Student: How does a binder grip a mostly helical surface where greasy side chains lie among charged and polar ones? The target is a LysR family transcriptional regulator from Bacillales.

Target sequence: MEIKWLKTFIIAASYENFRQASEDLFLTQPAVSKHIQRLQQELGAELFKKKGKHIALTEAGRFFLPHAQKMVRAYEEGVGNFKLWKQGYNRKLTISES

Starting minibinder, 93 residues: PSREDRALARLKKKFKKLKKRLKSKKRKKEAKRLYKKAVRAIKKLFKAARKEAKKEGLGPGGFSKPLRAYVEFRVDRIILDFTMDVLTLIAQQ

Tutor: It has to cover the greasy patches without stranding polar groups away from water or a partner. The structures and binding effects that follow, however believable, are computed rather than measured.

Student: What does Asp81→Asn do, in the binder's third helix?

Tutor: Computed binding stays about level. Asp81 has a salt bridge and a backbone hydrogen bond with the target's Arg73, which neutral asparagine only grazes. The pose shifts and first-helix contacts rearrange, perhaps compensating. The starting design remains the current lead.

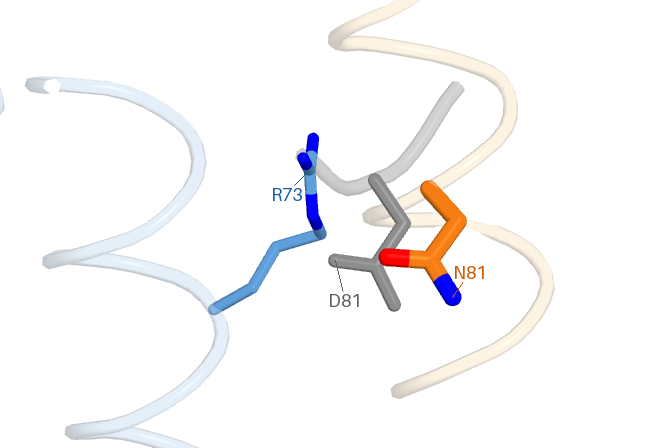
Asp81→Asn beside target Arg73, with the old side chain gray, the new one orange and target residues blue. Only one of the repeated predictions is pictured each time, with dashes for its possible hydrogen bonds; the text goes by what most predictions agree on, which may be fewer bonds.

Student: And Leu67→Phe/Tyr70→Gly, earlier in that helix?

Tutor: That is expected to hurt badly, and no reliable pose emerges. Leu67 normally rests on target Tyr89, while Tyr70 lies against Leu84, Gln87, Tyr89 and Leu93 and hydrogen-bonds to Asn90. Losing that ring is a plausible cause, but the swaps come together.

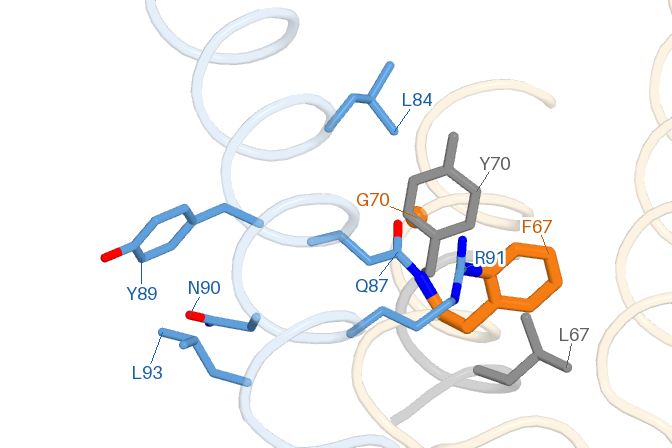
Leu67→Phe/Tyr70→Gly with target Leu84, Gln87, Tyr89, Asn90, Arg91 and Leu93.

Student: What about Leu67→Gly alone?

Tutor: Computed binding goes down. The contact with target Tyr89 disappears, and the binder's Glu52 stops packing against Tyr89, Lys92 and Leu93. Flexible glycine may loosen the helix there.

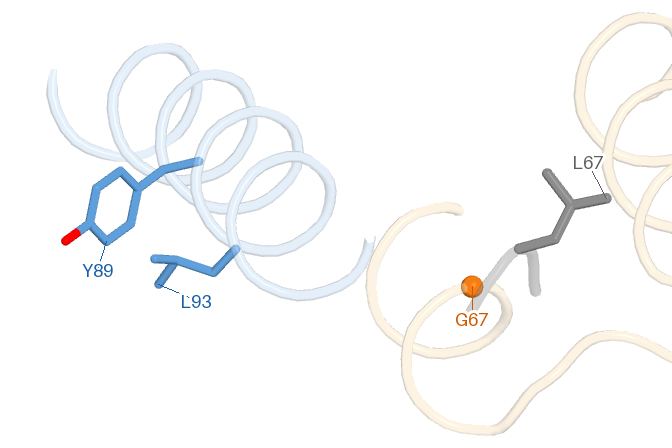
Leu67→Gly near target Tyr89 and Leu93.

Student: How does Tyr70→Leu fare?

Tutor: It is less likely to bind, by the model. Leucine still reaches target Leu84, Tyr89 and Leu93, but loses Gln87 and the hydrogen bond to Asn90. Being greasy is apparently not enough here.

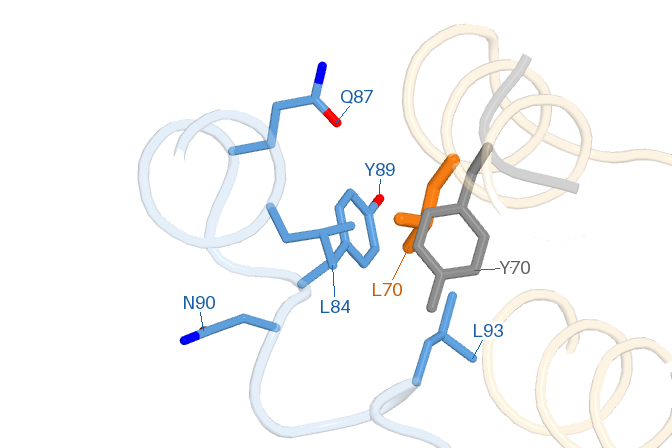
Tyr70→Leu among target Leu84, Gln87, Tyr89, Asn90 and Leu93.

Student: And Leu67→Ala?

Tutor: Predicted binding hardly changes, though the pose shifts, so Leu67 stays. Alanine, like glycine, makes no lasting target contact. Since alanine favors helices, glycine's cost may come more from the backbone than from lost packing.

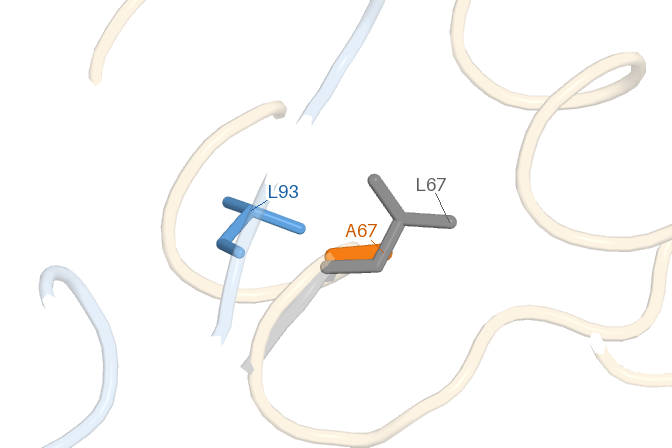
Leu67→Ala near target Leu93, with the old binder laid onto the new pose.

Student: What of Lys14→Leu/Arg21→Tyr, in the first helix?

Tutor: Computed binding drops sharply, leaving no trustworthy pose. Lys14 hydrogen-bonds to target Ser14 and Tyr15 and pairs with Asp24. Arg21 bonds to the backbone of Ala13 and Ser14 and pairs with Glu16. Removing both positive charges probably undoes this polar network.

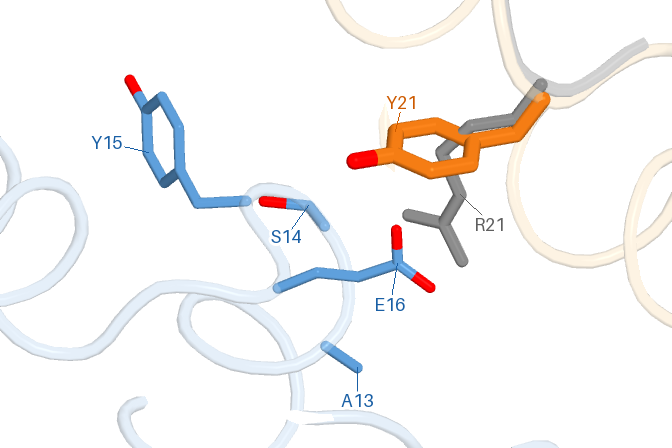
Arg21→Tyr near target Ala13, Ser14, Tyr15 and Glu16, with the mutant laid onto the earlier pose.

Student: Back in the third helix, what about Met84→Leu?

Tutor: This swap is expected to help, and the mutant becomes the current lead. Leucine keeps methionine's packing against target Ile10, Gln69 and Arg73, gives up Val72 and adds a backbone hydrogen bond with Gln69. Its compact shape may seat the helix better. The pose also shifts, with the binder's Arg21 replacing Lys14 against the target's Ser14 and Tyr15.

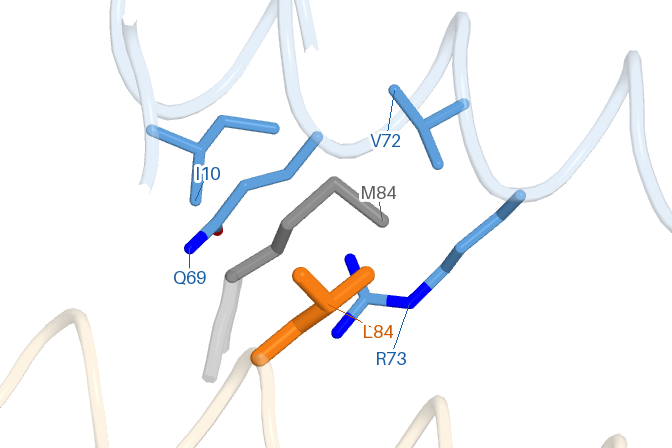
Met84→Leu with target Ile10, Gln69, Val72 and Arg73.

Student: And Arg77→Met in that helix?

Tutor: Computed binding goes up, so this is carried forward too. Methionine sacrifices a salt bridge with target Glu77 and a hydrogen bond to Arg73's backbone, yet keeps the packing against Arg73, Glu76 and Glu77. The binder's Leu80 and Asp81 also settle against Arg73. Covering the carbon stems of these charged residues seems to matter more than pairing charges.

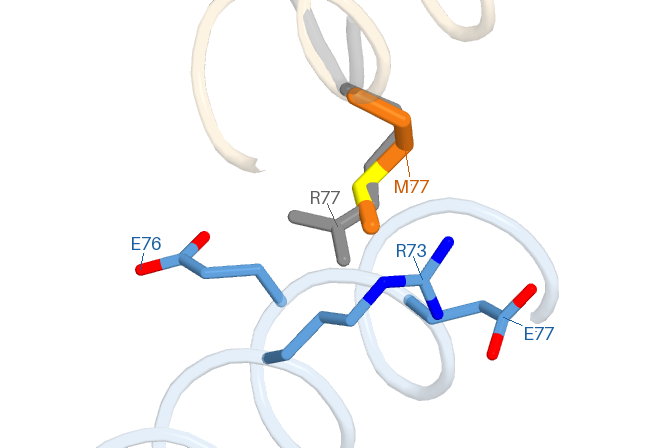
Arg77→Met against target Arg73, Glu76 and Glu77.

Student: What happens with Phe73→His/Gln92→Phe, in the middle and at the end of that helix?

Tutor: By the model, this mutant is more likely to bind, and it becomes the current lead. Histidine retains packing on target Glu77, Gly80 and Leu84 and turns the contact with Asn81 into a hydrogen bond. Phe92 reaches Leu57, Arg62 and Leu65, a largely greasy patch where glutamine had no stable hold. Both look sensible, but neither can be credited alone.

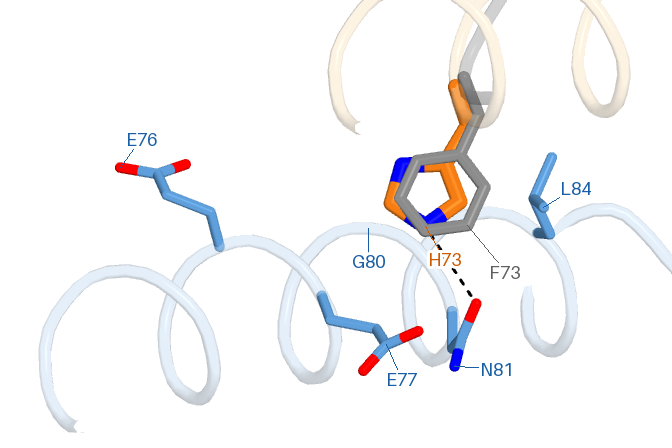
Phe73→His with target Glu76, Glu77, Gly80, Asn81 and Leu84.

Student: How about Tyr70→His?

Tutor: It is expected to make little difference, and tyrosine stays. In the current lead, Tyr70 touches target Leu84 and Leu93, and histidine keeps only Leu84. A flat ring with a polar group may suit this spot better than leucine, although that swap was made in an earlier design.

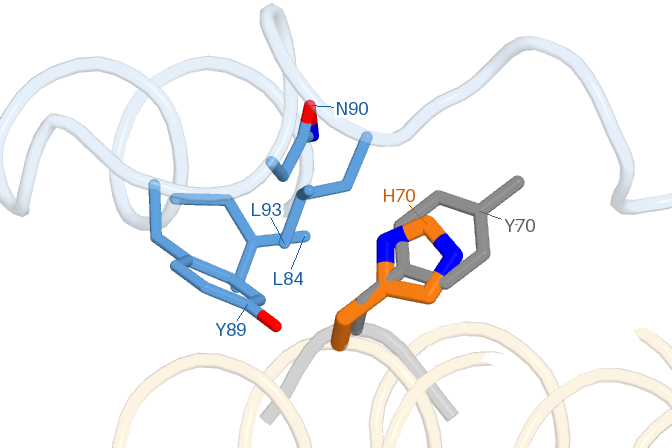
Tyr70→His near target Leu84, Tyr89, Asn90 and Leu93.

Student: And Ala48→Leu/Leu87→Glu, in the second and third helices?

Tutor: The pair is expected to hurt. Leu48 packs against target Ile95, which alanine only brushes. Glu87, like the leucine before it, skims Ile10, Ile11 and Ser14, but it loses Gln69. A charge beside isoleucines could be costly, though the added bulk at 48 might be responsible.

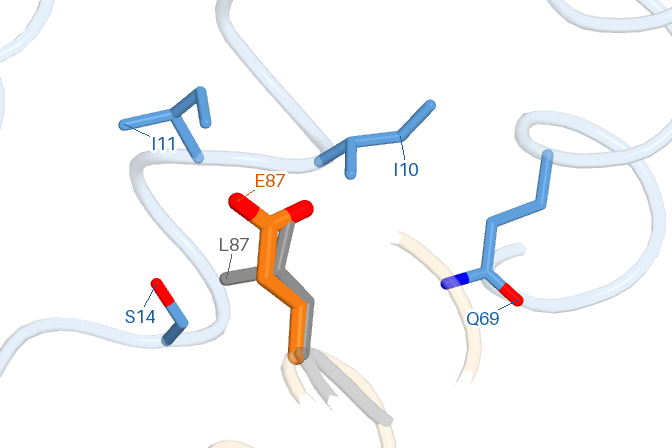
Leu87→Glu near target Ile10, Ile11, Ser14 and Gln69.

Student: What does Lys44→Glu do in the second helix?

Tutor: Computed binding holds roughly steady. Lysine only brushes the target's tail from Ile95 to Ser98, and glutamate just grazes Ser98. Charge seems unimportant at this fringe.

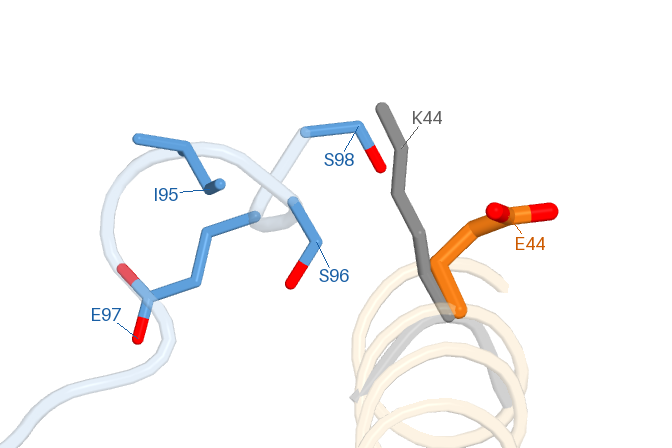
Lys44→Glu beside target Ile95, Ser96, Glu97 and Ser98.

Student: And Lys44→Gly?

Tutor: It is about as likely to bind, by the model, despite losing even that faint contact. The side chain appears dispensable, and the current lead is unchanged.

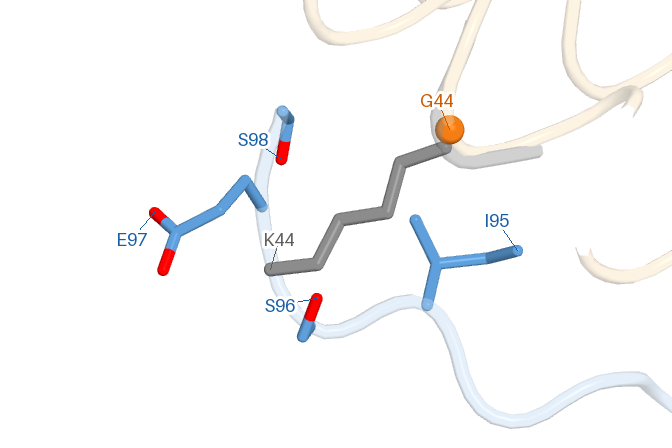
Lys44→Gly near target Ile95, Ser96, Glu97 and Ser98.

Student: What about Ile90→Thr, late in the third helix?

Tutor: Computed binding goes down. Both residues touch target Ser14, but the binder's Arg21 loses its hydrogen bond to Tyr15. The larger, greasier isoleucine may help hold this corner together.

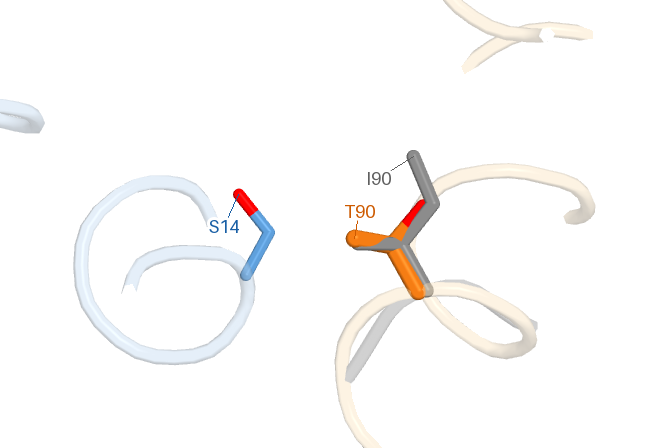
Ile90→Thr against target Ser14.

Student: And Arg21→Val/Leu80→Pro?

Tutor: This mutant is far less likely to bind, by the model, and has no dependable pose. Valine cannot supply Arg21's hydrogen bonds to target Ser14 and Tyr15. Proline replaces a leucine lying on Arg73 and Glu76 and may kink the third helix. Either could explain the loss.

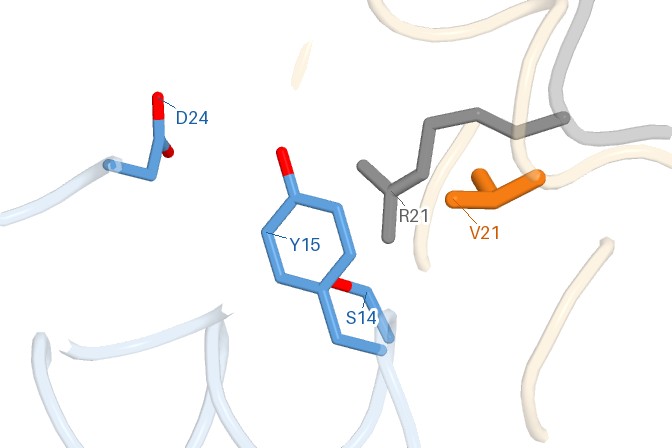
Arg21→Val near target Ser14, Tyr15 and Asp24.

Student: How does Pro66→Phe fare, at the start of the third helix?

Tutor: Computed binding is much the same, so proline stays. The swap trades contact with target Tyr89 for contact with Leu84, apparently an even exchange.

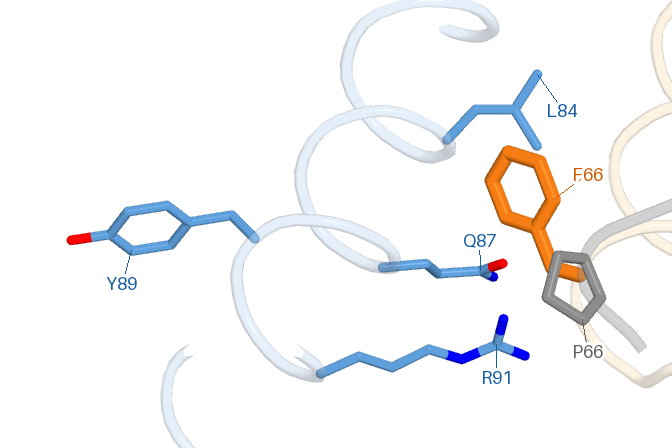
Pro66→Phe near target Leu84, Gln87, Tyr89 and Arg91.

Student: Which design comes out best overall?

Tutor: The one carrying Phe73→His/Arg77→Met/Met84→Leu/Gln92→Phe. It is predicted to bind far better than the start, with a confidently modelled interface.

Final sequence: PSREDRALARLKKKFKKLKKRLKSKKRKKEAKRLYKKAVRAIKKLFKAARKEAKKEGLGPGGFSKPLRAYVEHRVDMIILDFTLDVLTLIAFQ

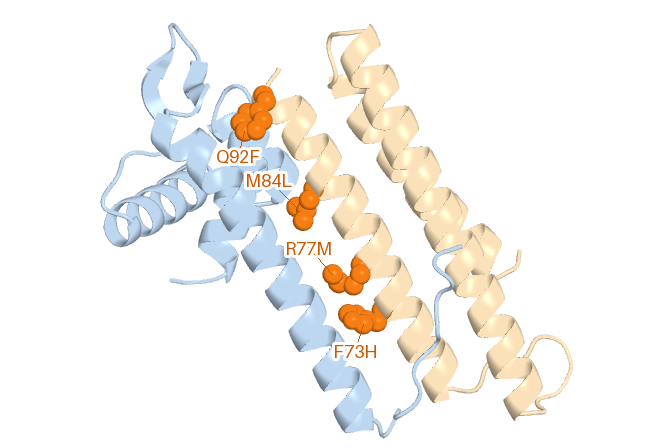
The whole final complex, target pale blue and binder pale orange, with side chains that differ from the start as orange spheres.

Student: So what does this target want from a binder?

Tutor: The predictions favor a long helix laid along the target, with leucine at binder position 84 against Ile10 and Gln69, and methionine at 77 across Arg73, Glu76 and Glu77. They favor, as a pair, histidine at 73 bonding to Asn81 and phenylalanine at 92 on Leu57, Arg62 and Leu65. Position 70 seems to want a ring against the target's Leu84, and 90 prefers isoleucine to threonine. Arg21 is worth keeping for its bonds to Ser14 and Tyr15, though it is never changed alone.

Binder positions 44, 66 and 81 tolerate the swaps tried. Avoid glycine at 67 and leucine at 70. On the weaker evidence of paired swaps, also avoid glycine at 70, proline at 80, glutamate at 87 with leucine at 48, and stripping the first helix of its charged contacts.